# Editing a minibinder against GldH

The starting design is a 71-residue minibinder modelled against the gliding motility-associated lipoprotein GldH from Echinicola pacifica. All structures and outcomes here are predicted by computation, and none comes from an experiment.

Target sequence: MISCDQARLVEEYQSFEELSWPAEDTLSFMVPAIPNEGALATLRVKYNEEYDYHNLYLRYILRDSTGSIQTNKLIYLKLFDPKSGKPLGSGYGNSFTVVDTLPSLKATALQNSKMQFIQYMRSNALDGIESLGIKIEKGMN

Starting binder: QSLADLSPAAVRAYYFGYPRGSGPEEEAIEEAEEEESPEEQERLMRRFGFTEEEIEFLARKRARIQRLLAQ

A model of the two together, with the target as the first chain:
């Protein structure tokens, strides 16, 4: 049984050129109309051992179809264990993925929304951050 | 929790992260109340020993966020 594939509204990944997230690069994802039952949203960060920090701060902005901001949230992620140095994401090979639950998405009347993400670290570019992705599934958690 | 109530190391880690290989000196801050005005934020950062270059970098990042929010 493959029940979660039937619920999927979007799953999209945007890879950074040279596997590095520039400070001036705002990632934007289009969010389709959300049905009446609402939707679960997750952020997926893929990274590798080139990343210089244990943690990652990023800013999450959700805009409705008029451009009005519905969410403006600082997200804190743990990417490496500060004591052991082990990556906390899962994966096979040289890359790891951390999944973070975003606020649930409310129903929208046939109107698209936009999710935006900005790295909130001091670096001009975050070497070792390979991609960001979103997954949106029907239903509320 | 207000940033003004934290140690300098914790505030620095909040803005700049915890470098790998150094080990944790304090637990990472997951959420904190930022200062309401740019002037108060700059005063706090100077109190904690941030350089003018670090303050300017964060000011540019704040301005970028404000520009984005105004769209």

The binder lays a long loop across the target, where its Arg20 meets target Glu49 and the stretch from Tyr51 to His54. From the binder's first helix, Tyr14 rests on target Tyr57 and Leu74. Its third helix sets Ile65, Leu68 and Leu69 against strands carrying target Ile61 and Ile118.

Each mutant is built from the incumbent, the best design so far, and compared with it.

## Arg20 to Ile, Gly21 to Glu

Binder Arg20 forms a salt bridge with target Glu49, hydrogen bonds to the nearby backbone, and packs against target Asp52, Tyr53, His54 and Phe80. Binder Gly21 grazes target His54. What happens when both change?

Result: The mutant is a poorer predicted binder, with no reliable pose. Isoleucine cannot supply arginine's charge or side-chain hydrogen bonds, a likely cost, though losing the flexible glycine may also matter.

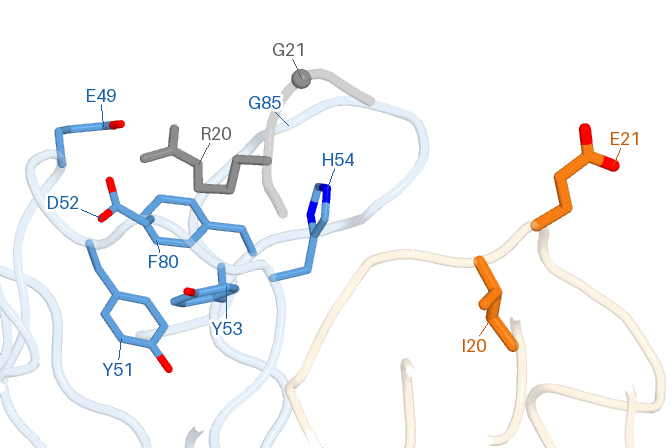
Arg20 to Ile and Gly21 to Glu, overlaid on the earlier pose near target Glu49, Asp52 and His54, with old side chains gray, new ones orange and target residues blue. Only one of the repeated predictions is pictured each time, with dashes for its possible hydrogen bonds; the text counts only contacts that most of the models share.

## Lys61 to Gln, Ile65 to Phe

In the third helix, Lys61 packs on target Tyr120 and hydrogen bonds to the target's Met121 backbone, while Ile65 touches target Ile118 and Tyr120. How do an amide and an aromatic ring compare?

Result: The modelled interaction gets stronger, and both edits are kept. Gln61 retains lysine's contacts and adds a hydrogen bond to target Arg122. Phe65 extends to target Arg59 and Ile61. Broader packing and less positive charge beside an arginine could both contribute.

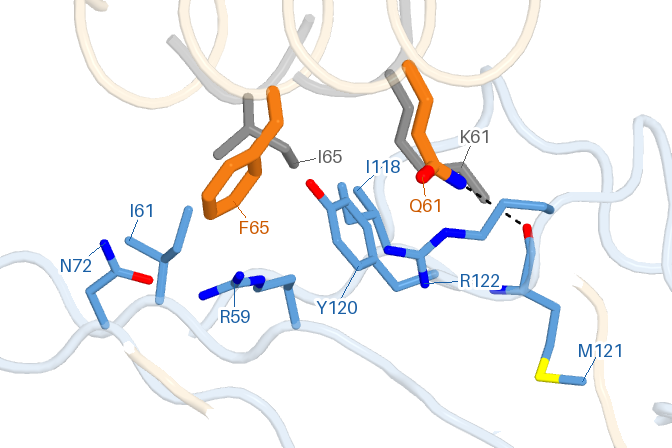
Lys61 to Gln and Ile65 to Phe among target Arg59, Ile61, Ile118, Tyr120 and Arg122.

## Glu31 to Asp, Phe57 to Arg

Glu31, in the binder's loop, has no consistent partner. Phe57, in its third helix, lies against target Arg122, Ser123 and Asn124. What do a shorter acid and a new positive charge do?

Result: This pair outperforms the incumbent in silico and is carried forward. Both new residues only skim the target, so their contacts do not explain the gain. Elsewhere, binder Glu34 picks up a hydrogen bond to target Tyr120.

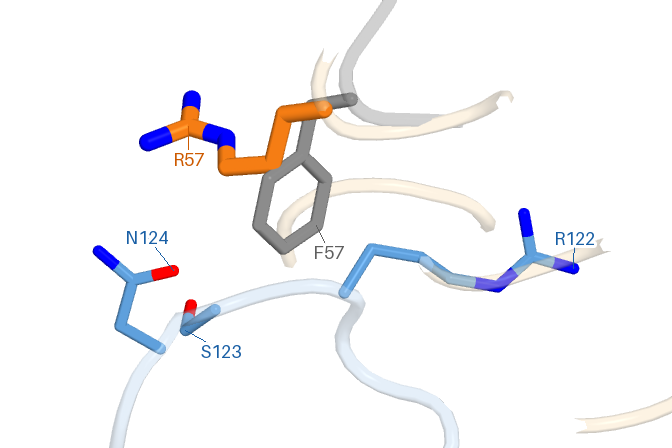
Phe57 to Arg beside target Arg122, Ser123 and Asn124.

## Tyr15 to Phe, Gln61 to Lys, Phe65 to Arg

Binder Tyr15 and Gln61 both touch target Arg122, and Gln61 hydrogen bonds to the backbone there. Binder Phe65 covers target Arg59, Ile61, Ile118 and Tyr120. How does the interface respond to these replacements?

Result: Predicted binding weakens sharply, and no dependable pose emerges. Putting arginine on a largely hydrophobic patch beside target Arg59 is a plausible cause, but the other edits may share the blame.

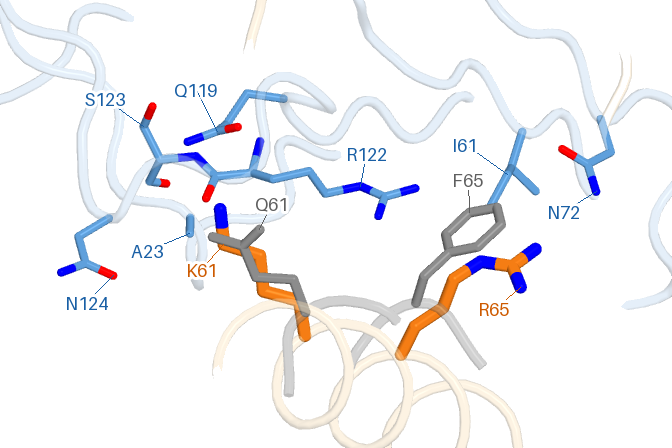
Gln61 to Lys and Phe65 to Arg, overlaid on the earlier pose near target Ile61, Gln119 and Arg122.

## Tyr18 to Ile

The binder's loop residue Tyr18 packs on target His54 and uses its backbone to hydrogen bond with target His54 and Asn55. Does the ring matter?

Result: The modelled interaction is essentially unchanged, so the incumbent stays. Ile18 preserves both hydrogen bonds and packs against both target residues. A contact made largely through backbone apparently does not need an aromatic side chain.

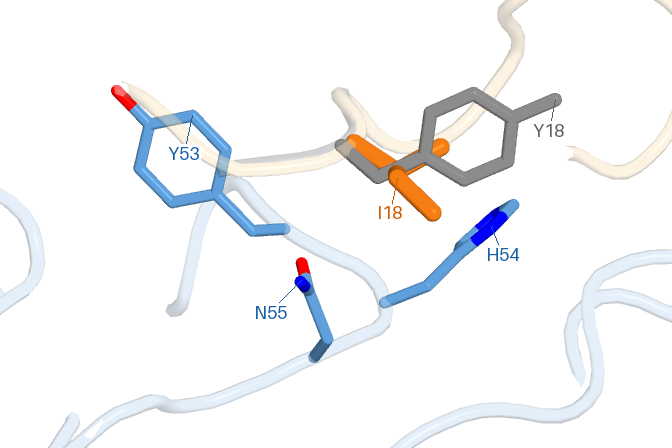
Tyr18 to Ile beside target Tyr53, His54 and Asn55.

## Arg64 to Tyr

In the incumbent, Arg64 of the third helix rests against target Ala23 and Glu24. What does tyrosine make of this target loop?

Result: The edit is predicted to strengthen binding and joins the incumbent. Tyr64 still packs on target Glu24 and hydrogen bonds to both the backbone and side chain of target Thr26. Its hydroxyl can donate and accept hydrogen bonds, which may explain the advantage in this setting.

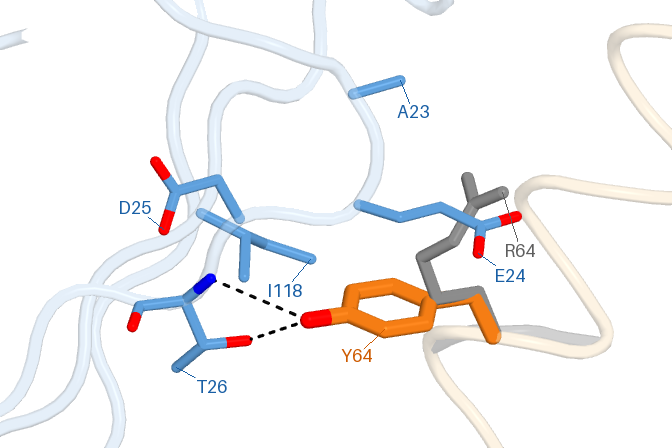
Arg64 to Tyr beside target Ala23, Glu24 and Thr26.

## Pro19 to Thr, Glu30 to Trp, Tyr64 to Leu

In the binder's loop, Pro19 sits on target Tyr53 and Glu30 on target Tyr76. Binder Tyr64 hydrogen bonds to target Thr26. What follows from exchanging all three?

Result: The mutant is a far poorer predicted binder. Thr19 makes no lasting contact, Trp30 merely brushes target Leu74, and Leu64 packs on target Ala23 and Glu24 without hydrogen bonding. The losses may add up, and none can be singled out.

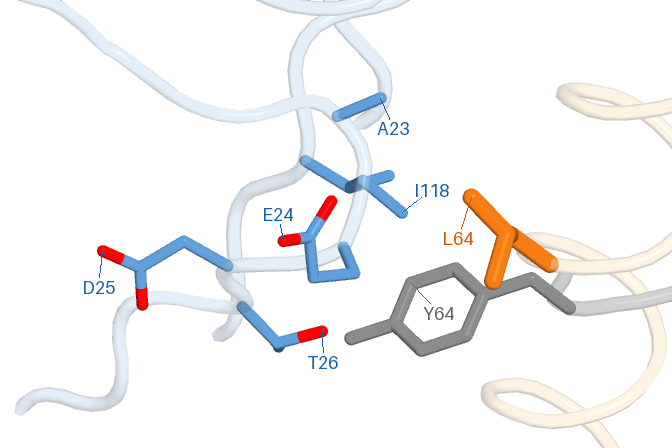
Tyr64 to Leu near target Ala23, Glu24 and Thr26.

## Phe16 to Met, Pro19 to Ala

Phe16, in the first helix, leans on target Arg122, and binder Pro19 on target Tyr53. Can side chains without rings do the same jobs?

Result: The mutant underperforms in silico. Both replacements make only glancing contact. Aromatic rings pair well with arginine, and proline both stacks on tyrosine and stiffens a loop, so either loss could be responsible.

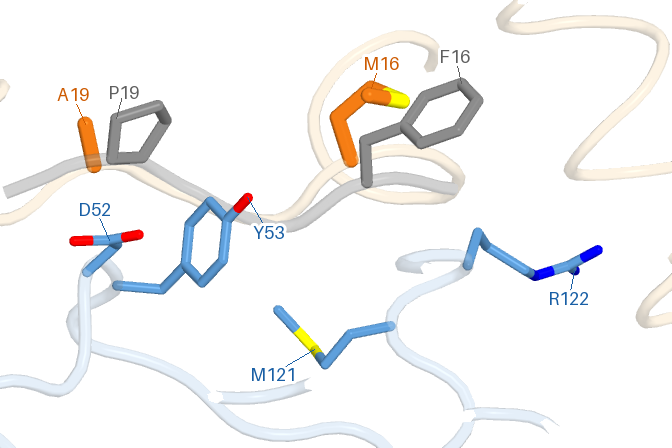
Phe16 to Met and Pro19 to Ala near target Tyr53, Met121 and Arg122.

## Arg20 to Asp, Tyr64 to His

Binder Arg20 pairs with target Glu49 and the adjoining loop, while binder Tyr64 engages target Glu24 and Thr26. What comes of a charge reversal and a smaller ring?

Result: The modelled interaction gets much weaker. His64 keeps a hydrogen bond to target Thr26, but Asp20 loses the entire arginine network and only skims target His54 and Pro82. An acid facing target Glu49 and Asp52 is the likelier culprit, though it is not tested alone.

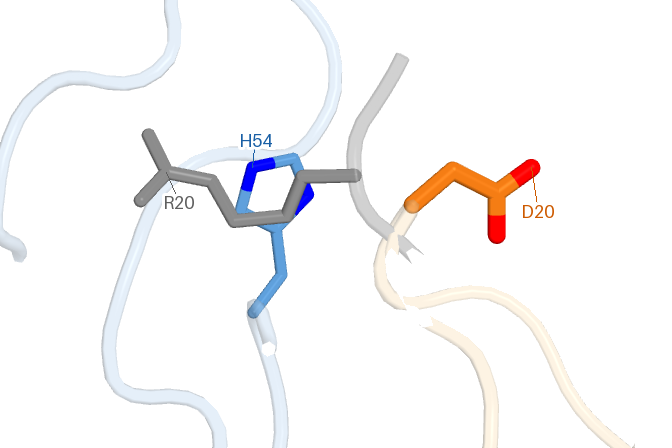
Arg20 to Asp near target His54, with the old binder overlaid on the new pose.

## Leu58 to Ala

Leu58, in the third helix, packs against target Arg122. What happens when it is trimmed?

Result: The mutant is a better predicted binder and becomes the incumbent. Ala58 hardly reaches target Arg122, but binder Tyr14 and Gln61 gain hydrogen bonds involving that residue, and Gln61 adds one to target Gln119. Removing bulk may let these neighbours settle into better positions.

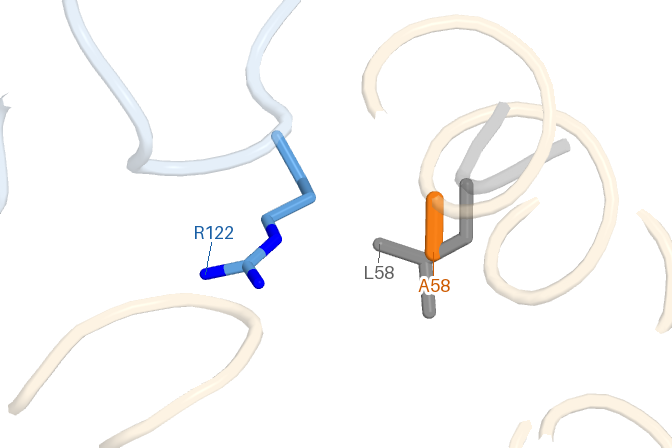
Leu58 to Ala beside target Arg122.

## Tyr18 to Asn, Leu69 to Pro

Binder Tyr18 lies along target His54 and Asn55. Near the end of the third helix, Leu69 packs on target Ile61 and Ile69, and its backbone hydrogen bonds to target Arg63. How do asparagine and proline fare?

Result: The pair is predicted to weaken binding greatly, leaving no trustworthy pose. Proline may distort the helix and disrupt its hydrophobic packing. Asn18 could contribute too, since tolerance of isoleucine says little about a small polar residue.

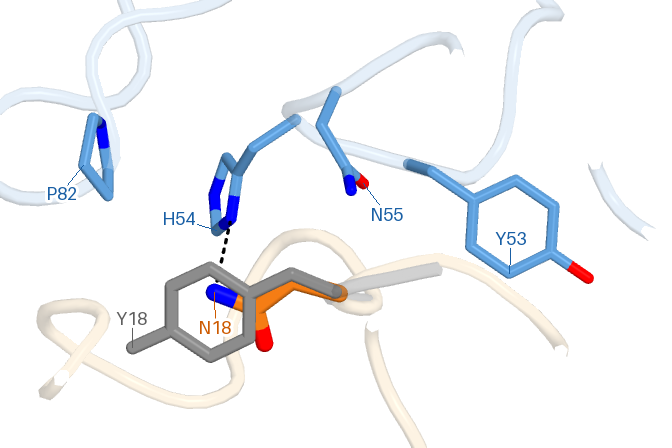
Tyr18 to Asn near target Tyr53, His54 and Asn55.

## Pro19 to Gly, Ala58 to Thr

Binder Pro19 rests on target Tyr53, and binder Ala58 sits at the fringe of target Arg122. What does shrinking one and enlarging the other do?

Result: Predicted binding weakens. Gly19 loses the packing on target Tyr53, while Thr58 packs on target Arg122 as leucine did. A looser loop, renewed crowding or both could account for the decline.

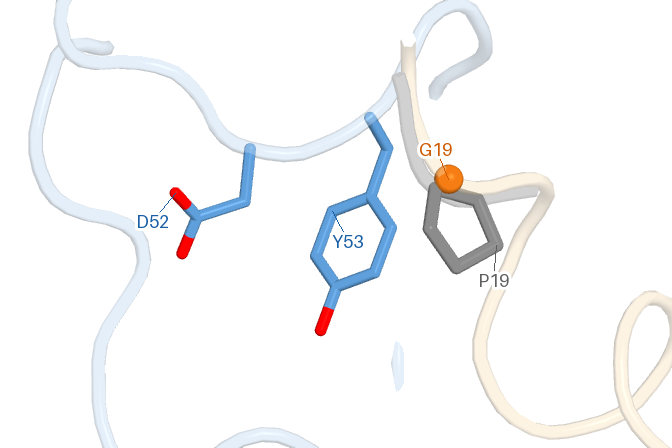
Pro19 to Gly near target Asp52 and Tyr53.

## Gly23 to Ile

Gly23, in the binder's loop, just brushes target Pro82. Does a branched hydrophobic side chain make a difference?

Result: The mutant performs about the same in silico and is not kept. Ile23 finds no regular partner on the target, which probably explains the lack of effect.

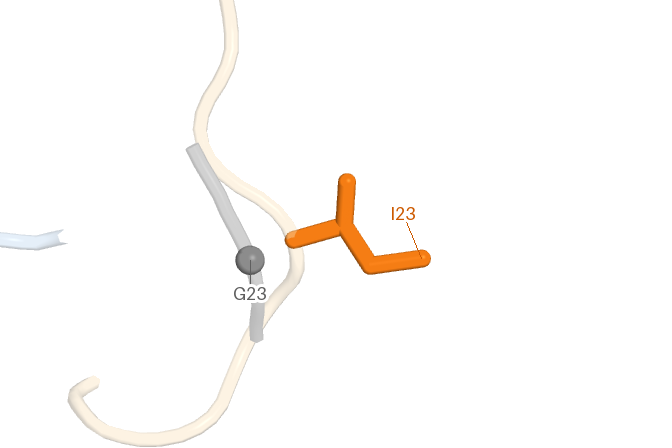
Gly23 to Ile, with no target residue close enough to draw.

## Tyr15 to Asp

Tyr15, in the first helix, packs against target Arg122. How does an acid compare beside that positive charge?

Result: The modelled interaction gets weaker, even though Asp15 forms salt bridges with target Arg59 and Arg122. Binder Tyr14 and Ile29 lose their contacts with target Tyr57, and binder Glu34 loses its hydrogen bond to target Tyr120. The new pairings seem to cost more than they return.

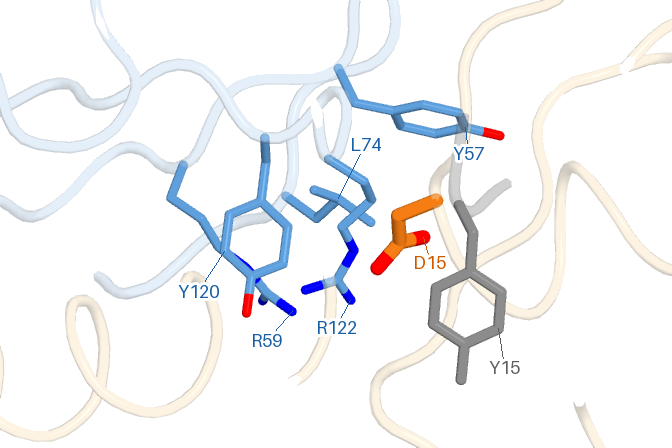
Tyr15 to Asp among target Tyr57, Arg59, Tyr120 and Arg122.

## Arg62 to Gln

Arg62, in the third helix, only grazes target Tyr120. Does its charge count?

Result: Predicted binding holds roughly level, and the incumbent remains. Gln62 is equally peripheral. Binder Glu35 takes over the hydrogen bond to target Tyr120 from binder Glu34, apparently an even exchange.

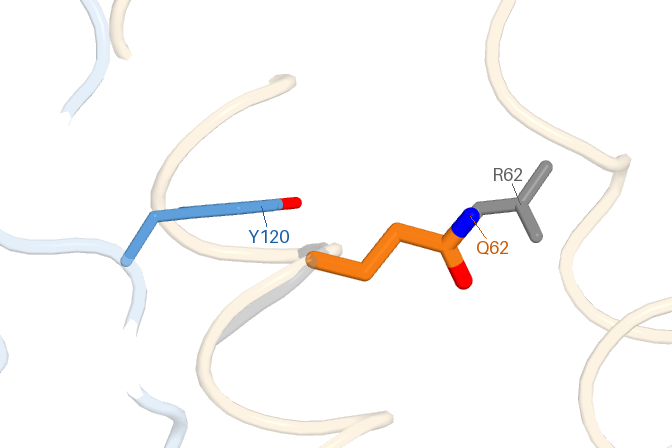
Arg62 to Gln beside target Tyr120.

## Glu30 to Pro, Gln71 to Ile

Binder Glu30 packs on target Tyr76, while the binder's terminal Gln71 lightly touches target Arg63 and Gln116. What if both become nonpolar?

Result: This mutant underperforms the incumbent in silico. Pro30 has no stable contact, and Ile71 remains marginal. Binder Ala28 slips off target Tyr76 and binder Ile29 loses its backbone hydrogen bond to target Tyr57, suggesting that proline may reshape the loop.

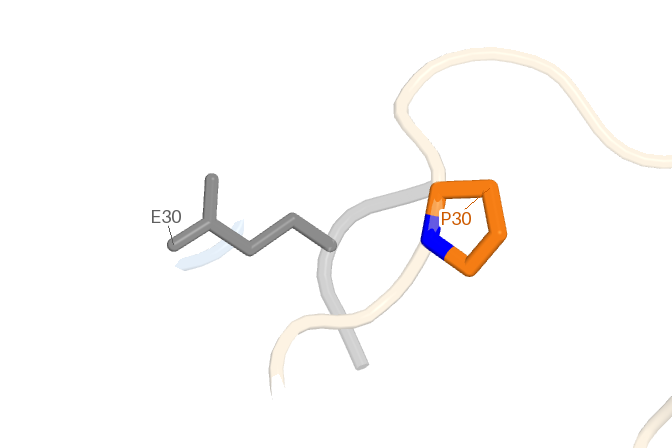
Glu30 to Pro, with the old binder overlaid on the new pose and no target residue close enough to draw.

## Tyr18 to Ile, Ile29 to Ala, Tyr64 to Arg

Binder Tyr18 and Ile29 hydrogen bond through their backbones, the first to target His54 and Asn55, the second to target Tyr57. Binder Tyr64 contacts target Glu24, Thr26 and Ile118. How do a new edit, a repeated one and a reversal combine?

Result: Together they are predicted to strengthen binding, and all are kept. Ile18 and Ala29 preserve the backbone bonds. Arg64 gives up the bonds to target Thr26 and packs on target Ala23 and Glu24, while binder Gln61 gains a hydrogen bond to the target's Ala23 backbone. The contacts do not clearly explain the gain, but tyrosine at binder position 64 is evidently dispensable here.

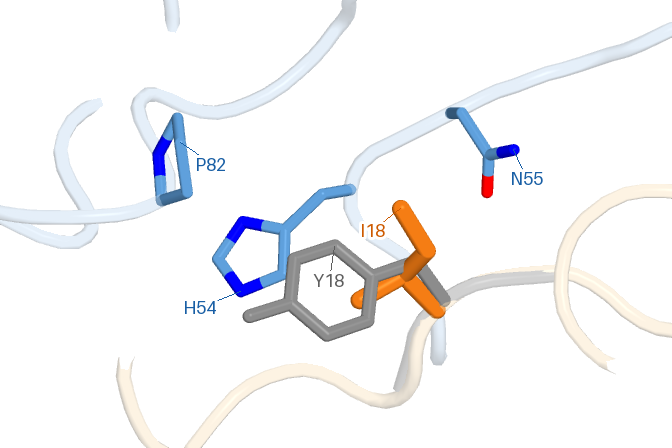
Tyr18 to Ile near target His54, Asn55 and Pro82.

## The final design

That last mutant is the overall best, a far better predicted binder than the start, with a confidently modelled interface.

Final binder: QSLADLSPAAVRAYYFGIPRGSGPEEEAAEDAEEEESPEEQERLMRRFGFTEEEIERAARQRARFQRLLAQ

It carries Tyr18 to Ile, Ile29 to Ala, Glu31 to Asp, Phe57 to Arg, Leu58 to Ala, Lys61 to Gln and Ile65 to Phe. Binder position 64 is back to its original arginine.

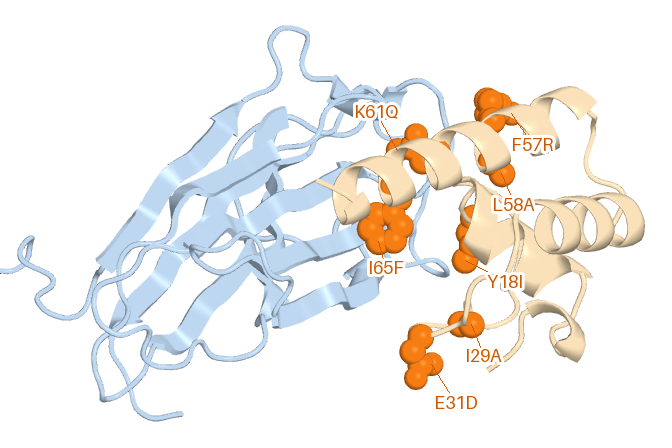
The final complex, with the target pale blue, the binder pale orange and side chains that differ from the start as orange spheres.

## What GldH wants from a binder

In the binder's loop, the predictions favor Arg20 facing target Glu49, Pro19 against target Tyr53 and Glu30 against target Tyr76, though each was only changed alongside other edits. Binder positions 18 and 29 work largely through backbone hydrogen bonds and accept isoleucine and alanine, respectively.

Around target Arg122, they favor the binder's aromatic Tyr14, Tyr15 and Phe16, a small residue at 58 and neutral, hydrogen-bonding Gln61. The target's hydrophobic strand surface suits binder Phe65, Leu68 and Leu69. Binder position 64 can take tyrosine or arginine, depending on context.

The predictions argue against an acid at binder position 15 and, less directly, against an acid at 20, a positive charge at 65 and proline at 30 or 69. They favor keeping the existing loop contacts intact over adding a salt bridge that disturbs them.